The target is a polymerase nucleotidyl transferase domain-containing protein from Candidatus Daviesbacteria, possibly one domain of it: MGAETESRIDLARQATDLIVTYSRPQVRQVILFGSVARGQARPESDIDLCVVVPKWQDLEEGLLMERLREHLVVNRITVGPGAGEVHLHLFDELYLQQVAHEYMPELDEITLGVVAGIRKGRVLFG

The starting binder is a nanobody: EVQLVESGGGLVQPGGSLRLSCAASGRSFRVYRMGWFRQAPGKGRELVASINPIDGDTYYPDSVEGRFTISRDNAKRMVYLQMNSLRAEDTAVYYCAATLGVSFSSPLAYWGQGTQVTVSS

This is the structural model for those sequences.
């Protein structure tokens, strides 16, 4: 695991602590996925976090995402100049269970890559 | 991947009705949360309806609850927005959106080009 990957995992853990602290409703899981989770981070790699919540009202989702992004900026959780971003991907528990079990064979390559990546991701909380 | 094309916008009198359609492409359509947004001049984009791909639950903000209805047809890969009792303040460009998961602000979201709805007397 290279230095780029280790530094990004540390940032992902810092971001996860903030997410858990400031979430409403309470976050059920945070899962690191993508190139960082696979040990393949490059200097330009994003940090992809799947934030798992209970089933949720769409209006409250918008406020949650704005609040979390603001906290990340205020606390300077960044990958550095010219580096990628911390990307938050909100999923509810039922969606992940159903898509992962019932719909995987139907998915196109891009969608499958995301769902499979989350399933094989590193659980940072929960 | 998903490509989205809206249609059905136009000019309508207050109290009238309009049905927007969104044609979606891509074989993963059925697992995407679909939504309709609108953007009035000088304002931000606002969610007006969404439909959960798994259980079919719908969401509407108070401003359109009871007047707008979202629906989807997985076989035809279509999403619809039925708009009734239209008001001048409903005037906006309406966008169809698709996202994996629950967030339309996600990098995983897809957007159509928009269709204009104008409500004027």
């Amino acid at each position: 695991m290279g230095a780029e990957t280790e530094s990004r995992i540390d940032l992902a853990r810092q971001a996860t602590d903030l997410i858990v602290t400031y979430s409403r409703p309470q976050v059920r899981q945070v899962i690191l996925f993508g190139s960082v989770a696979r040990g393949q981070a490059r200097p330009e790699s994003d940090i992809d976090l799947c934030v798992v919540v209970p089933k949720w009202q769409d209006l409250e989702e918008g406020l949650l995402m704005e609040r979390l992004r603001e906290h990340l900026v205020v606390n300077r959780i960044t990958v550095g100049p010219g580096a990628g971003e911390v990307h938050l991907h909100l999923f509810d528990e039922l969606y992940l269970q159903q898509v992962a079990h019932e719909y995987m064979p139907e998915l196109d390559e891009i969608t499958l890559g995301v769902v499979a990546g989350i399933r094989k991701g590193r659980v940072l909380f929960g | 991947e998903v490509q989205l094309v809206e249609s059905g916008g136009g000019l309508v009198q207050p109290g009238g009705s309009l049905r927007l359609s969104c044609a979606a492409s891509g074989r993963s359509f059925r697992v995407y949360r679909m939504g309709w947004f609108r953007q009035a001049p000088g304002k931000g984009r606002e969610l007006v309806a969404s439909i959960n791909p798994i259980d079919g639950d719908t969401y509407y903000p108070d401003s359109v609850e009871g007047r707008f209805t979202i629906s989807r047809d997985n076989a035809k890969r279509m999403v619809y927005l039925q708009m009734n009792s239209l008001r001048a303040e409903d005037t906006a460009v309406y966008y169809c959106a698709a996202t994996l998961g629950v967030s339309f602000s996600s990098p995983l979201a897809y957007w159509g080009q928009g269709t204009q709805v104008t409500v004027s007397s």

The site combines a largely hydrophobic patch (target Phe91, Tyr95, Val99, Leu107, Thr111 and Val114), a strand around target Leu90, and charged loops. The binder's CDR1 lies near target Asp108, CDR2 reaches from target Lys55 to Tyr95, and CDR3 meets the patch and strand. Numbering is sequential along each chain, not by an antibody scheme. All structures and binding changes are computed, not measured. Each mutant is built on, and compared with, the best design so far, called the template.

Problem: Is the Asp55Arg/Gly101Lys mutant predicted to lose affinity for the target?

Solution: Yes, a great deal, and it cannot be placed reliably. Binder Asp55 forms a salt bridge with target Lys55, which arginine might repel. Lysine at 101 may also crowd target Leu90, Phe91 and Tyr95, which glycine only grazes. Either substitution could be responsible.

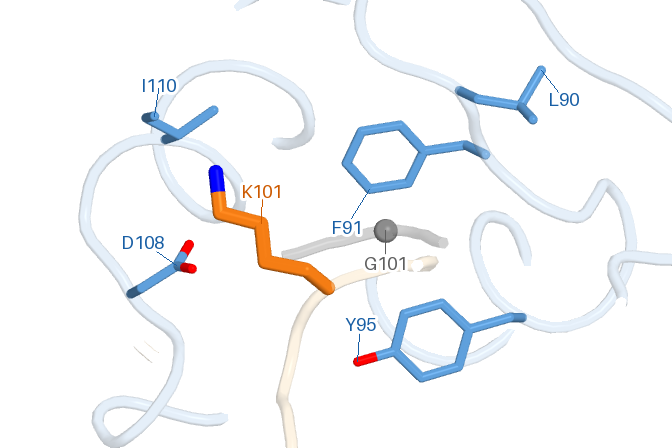
Gly101Lys near target Leu90, Phe91 and Tyr95, with the old residue gray, the new orange and the target's residues blue. In every panel, a dashed line is a polar contact in that particular model; a bond that most other predictions lack is treated as absent in the text.

Problem: Which direction does modelled affinity move with Asn52Tyr/Ile54Phe?

Solution: Upward, and this mutant becomes the template. Where asparagine hardly reaches the target, binder Tyr52 hydrogen-bonds to target Asp92 and the Tyr95 backbone and rests against Leu94. Binder Phe54 keeps target Tyr95 and Gln98 while trading Leu94 for Val99. Together the rings seem to cover this helix better, outweighing lost salt bridges to target Lys55.

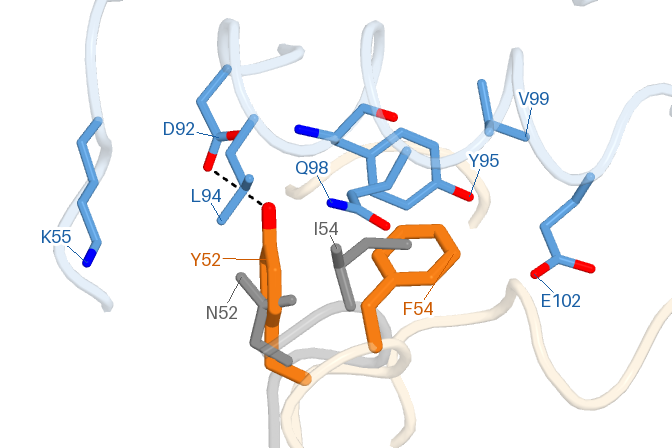
Asn52Tyr/Ile54Phe beside target Asp92, Leu94, Tyr95, Gln98 and Val99.

Problem: Good or bad for predicted binding: Tyr52Ile/Ser106Arg?

Solution: Very bad. Binder Ile52 lacks the tyrosine's hydrogen bonds and only brushes target Trp56. Binder Arg106 gives up serine's hydrogen bond to target His89 and finds no lasting partner. The two costs cannot be separated.

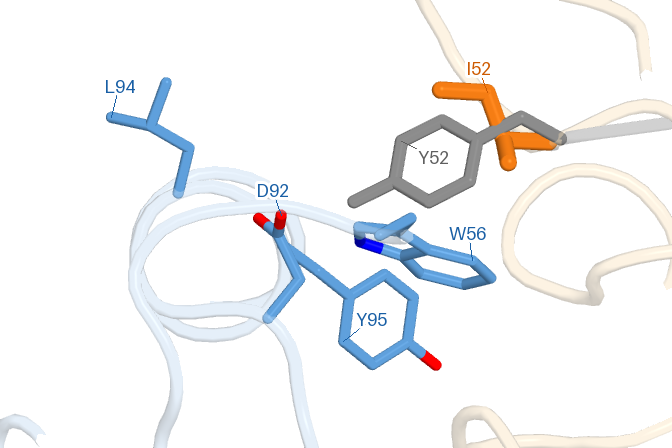
Tyr52Ile with target Trp56, Asp92, Leu94 and Tyr95.

Problem: Predict the direction in which Arg33Ser/Ser106Gly shifts affinity.

Solution: Upward; affinity is expected to rise, and both substitutions are kept. The contacts do not explain it well. Binder Arg33's salt bridge to target Asp58 and binder Ser106's hydrogen bond to target His89 give way to faint contacts, although framework Leu47 now meets target Leu59.

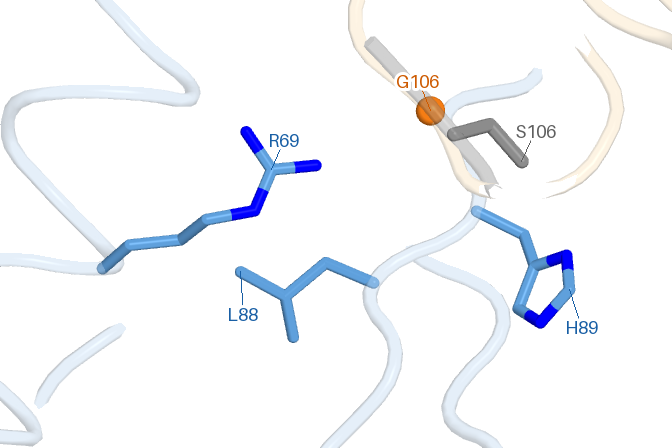
Ser106Gly near target Arg69, Leu88 and His89.

Problem: Does Tyr52Trp/Val102Glu reduce the binder's computed affinity?

Solution: Yes, sharply, and no trustworthy complex emerges. Binder Val102 pairs its backbone with target Leu90 and nestles among target Trp56, Phe91 and Tyr95, probably a poor place for a charge. Tryptophan at 52 also removes the tyrosine's hydroxyl.

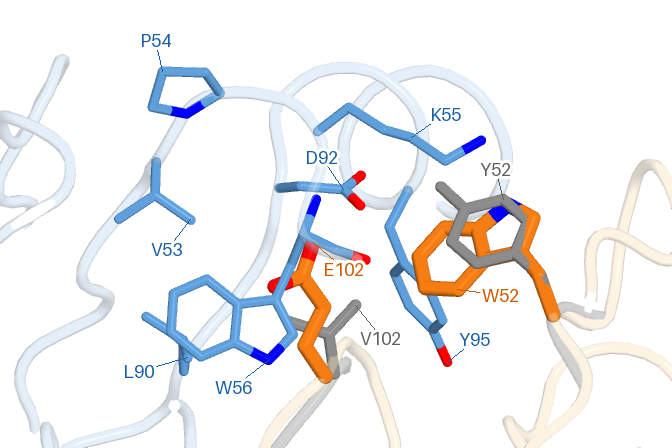
Tyr52Trp/Val102Glu laid onto the template's pose, with target Trp56, Leu90, Asp92 and Tyr95.

Problem: In what direction, if any, would Pro53Leu move predicted binding?

Solution: Far downward, leaving the binder's position uncertain. Binder Pro53 sits against target Tyr95. Proline restricts the backbone and may orient its aromatic neighbours, whereas leucine could loosen the loop or simply not fit.

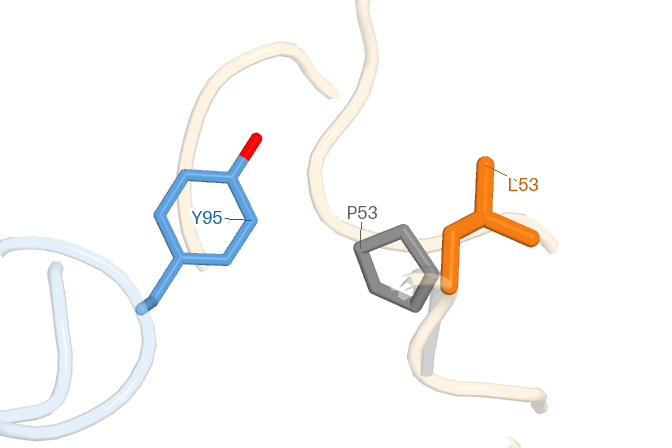
Pro53Leu laid onto the template's pose, beside target Tyr95.

Problem: Is the Val31Pro/Pro107Gly mutant expected to lose affinity?

Solution: Yes, heavily. Binder Pro31 keeps the backbone hydrogen bond to target Tyr95 but exchanges target Val99 and Tyr103 for Met104, and nearby CDR1 hydrogen bonds vanish. Binder Gly107 abandons proline's contacts with target His87 and His89. Either loop may account for the loss.

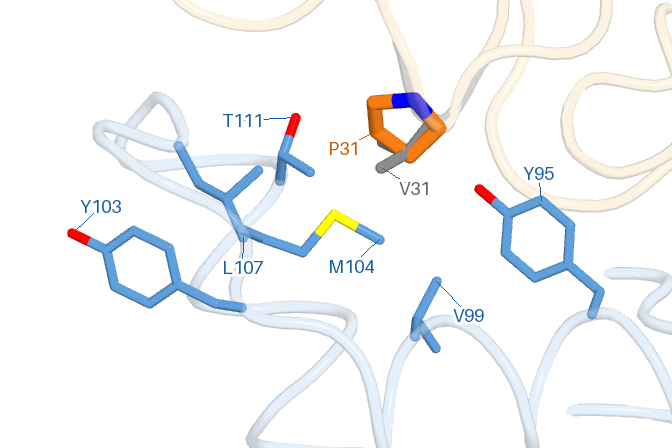
Val31Pro among target Tyr95, Val99, Tyr103, Met104 and Leu107.

Problem: Which direction does computed affinity move with Tyr59Thr/Ser105Tyr?

Solution: Essentially nowhere, so the template stands. Binder Thr59 keeps target Leu59 but loses Gln57 and Asp58, while binder Tyr105 gains target Glu61, Gly62 and Met65. The changes may cancel, or neither may matter much.

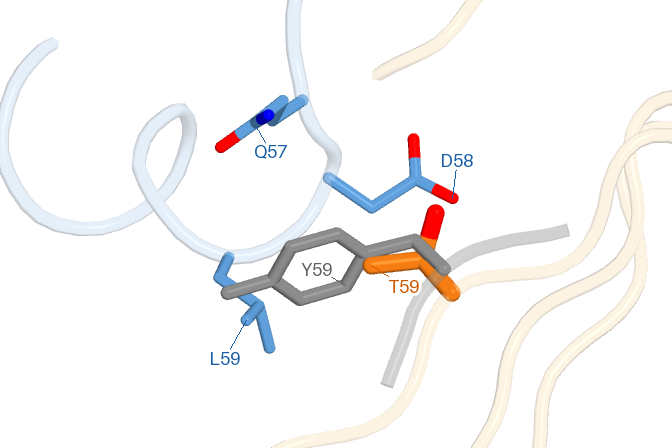
Tyr59Thr beside target Gln57, Asp58 and Leu59.

Problem: Good or bad for modelled binding: Leu100Tyr?

Solution: Good, and it joins the template. Tyrosine retains leucine's contacts with target Phe91, Tyr95, Thr111 and Val114, reaches Val99, and hydrogen-bonds to the Thr111 backbone. The larger side chain probably fills this hydrophobic patch better.

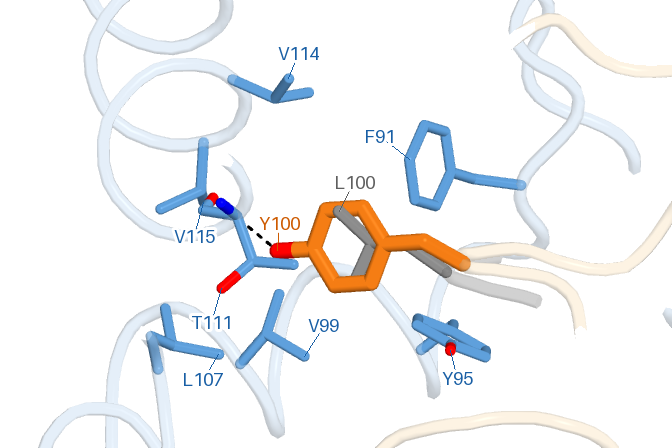
Leu100Tyr among target Phe91, Tyr95, Val99, Thr111 and Val114.

Problem: Predict the direction in which Ser33Gly shifts affinity.

Solution: Downward; affinity is expected to drop. Both residues merely skim target Tyr95, so direct contacts offer no explanation. Binder Ser28 loses a hydrogen bond to target Asp108 and binder Tyr59 leaves target Trp56, perhaps because glycine lets the loops shift.

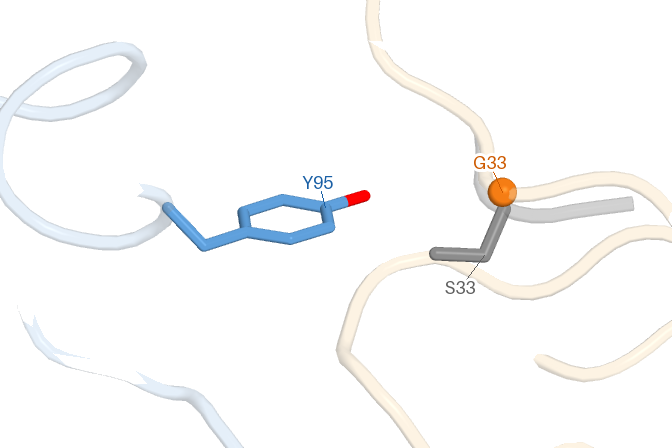
Ser33Gly near target Tyr95.

Problem: Does Tyr100Phe reduce the binder's predicted affinity?

Solution: No, it raises it, and phenylalanine is carried forward. The hydrogen bond to target Thr111 goes, but the ring keeps its neighbours and adds target Leu107 and Val115. Nonpolar contact seems worth more here than a hydroxyl, which must shed water to be buried.

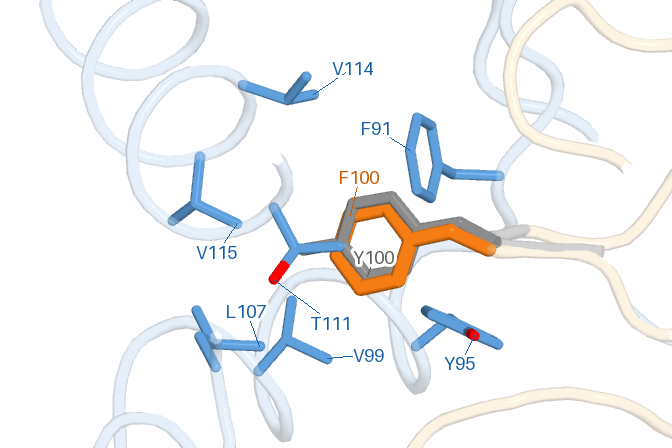
Tyr100Phe among target Phe91, Tyr95, Leu107, Thr111 and Val115.

Problem: In what direction, if any, would Tyr32Arg/Phe54Tyr move computed binding?

Solution: Steeply downward, with no dependable arrangement to inspect. In the template, binder Tyr32 lightly touches target Tyr95 and Thr111, and binder Phe54 lies against target Tyr95, Gln98, Val99 and Tyr103. The new charge, the new hydroxyl or both may disrupt this mostly nonpolar region.

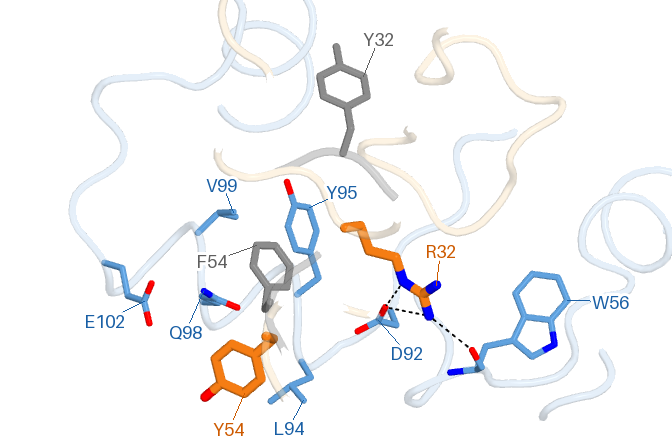
Tyr32Arg/Phe54Tyr with target Leu94, Tyr95, Gln98 and Val99.

Problem: Is the Tyr52Trp mutant predicted to lose affinity?

Solution: Yes, it is. Tryptophan still meets target Asp92, Leu94 and Tyr95 and adds Trp56, but tyrosine's hydrogen bonds disappear, and bulk apparently cannot replace them. The decline is milder than with Tyr52Trp/Val102Glu, suggesting that glutamate did harm there, though the templates differ.

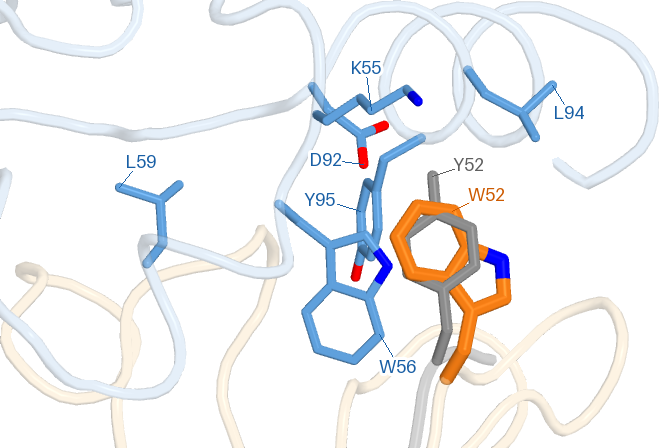
Tyr52Trp beside target Trp56, Asp92, Leu94 and Tyr95.

Problem: Which direction does modelled affinity move with Ser28Arg/Tyr32Trp?

Solution: Downward. Binder Ser28 hydrogen-bonds to the target backbone at Glu106 and Asp108; arginine lies along that loop and bonds to its Pro105 instead. Binder Trp32 leans on target Thr111, while binder Val31 and Phe54 both lose target Val99. The added bulk may displace these neighbours.

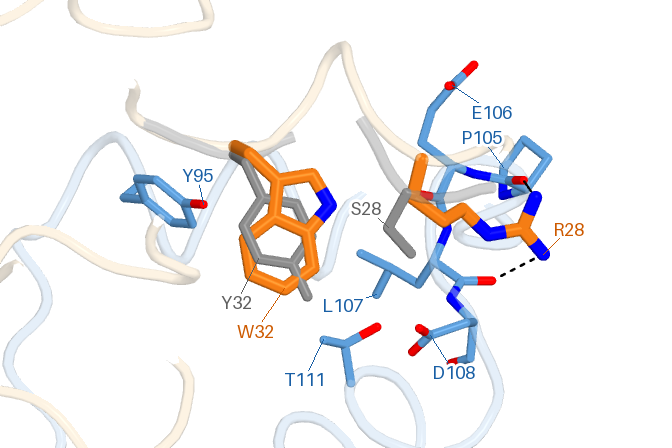
Ser28Arg/Tyr32Trp near target Pro105, Glu106, Asp108 and Thr111.

Problem: Good or bad for predicted binding: Tyr52Asn?

Solution: Bad. Restoring the original asparagine leaves no persistent contact where tyrosine engages target Asp92, Leu94 and Tyr95. Because binder Phe54 remains, this mutant shows that binder Tyr52 contributes in its own right.

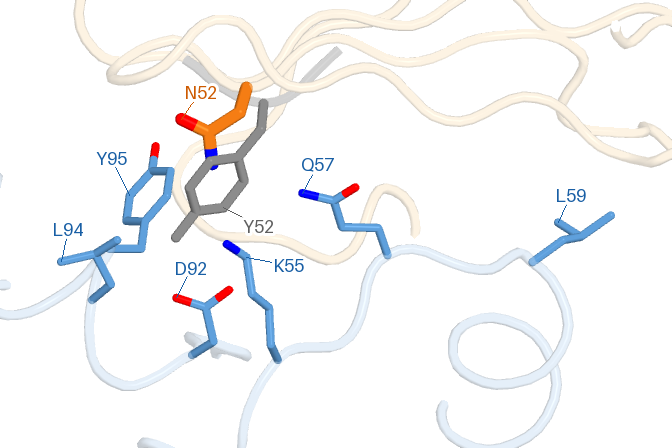
Tyr52Asn with target Asp92, Leu94 and Tyr95.

Problem: Predict the direction in which Gly106Asp shifts affinity.

Solution: Downward; computed affinity falls. Glycine scarcely meets target Met65 and Leu88, whereas aspartate hydrogen-bonds to target His89. Meanwhile binder Leu108 shifts from target Ile110 to His89. The new bond may not repay the cost of confining a charge or reshaping the loop.

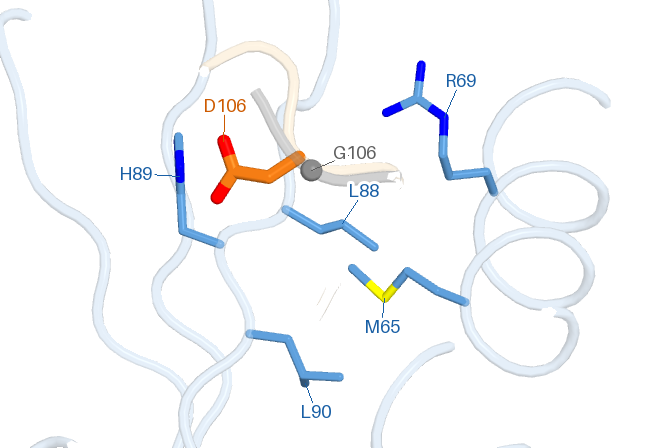
Gly106Asp near target Met65, Leu88 and His89.

Problem: Does Phe100Ser reduce the binder's modelled affinity?

Solution: Yes, greatly. Serine hydrogen-bonds to target Thr111 and, through its backbone, to Tyr95, but loses target Phe91, Val99, Leu107, Val114 and Val115. Together with the leucine and tyrosine results, this suggests that the position rewards hydrophobic filling above hydrogen bonding.

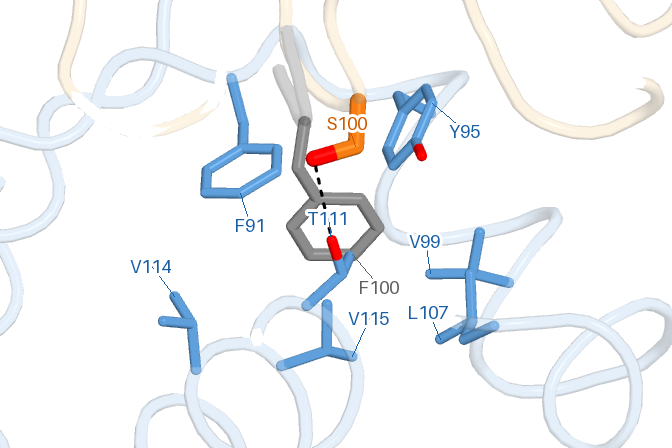
Phe100Ser among target Phe91, Tyr95, Val99, Thr111 and Val114.

The best design carries Arg33Ser/Asn52Tyr/Ile54Phe/Leu100Phe/Ser106Gly. Its interface is modelled with confidence, and it is predicted to bind far better than the starting nanobody: EVQLVESGGGLVQPGGSLRLSCAASGRSFRVYSMGWFRQAPGKGRELVASIYPFDGDTYYPDSVEGRFTISRDNAKRMVYLQMNSLRAEDTAVYYCAATFGVSFSGPLAYWGQGTQVTVSS

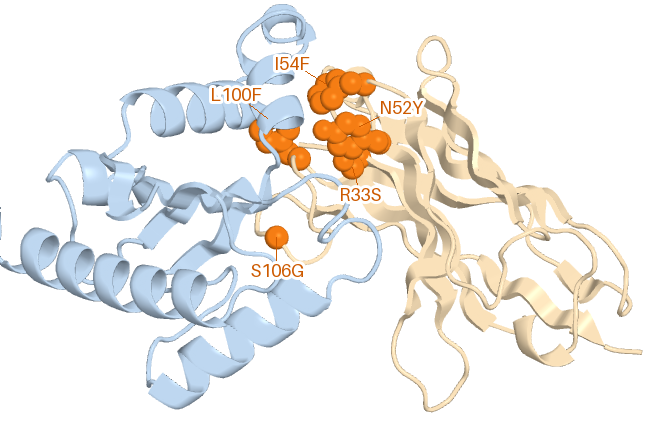
The final complex, with the target pale blue, the binder pale orange and the substituted side chains as orange spheres.

The predictions favor a binder that surrounds target Tyr95 with rings. At binder position 100, phenylalanine suits the hydrophobic patch best of the residues tried. At 52 the preference is tyrosine, which combines surface contact with hydrogen bonds to target Asp92 and the Tyr95 backbone. Binder Pro53 is worth keeping, and Phe54 fits beside it, though it is never tested alone. Binder Ser28, Val31, Val102 and Pro107 support this core with hydrogen bonds and compact nonpolar contacts, on the weaker evidence of paired substitutions. Serine at 33 and glycine at 106 are favored despite making little contact.

The same predictions argue against a small polar residue at binder position 100, tryptophan or asparagine at 52, leucine at 53 and glycine at 33. New charged side chains deserve particular caution: every mutant introducing one, at 28, 32, 55, 101, 102 or 106, is predicted to bind worse, although only Gly106Asp tests one alone.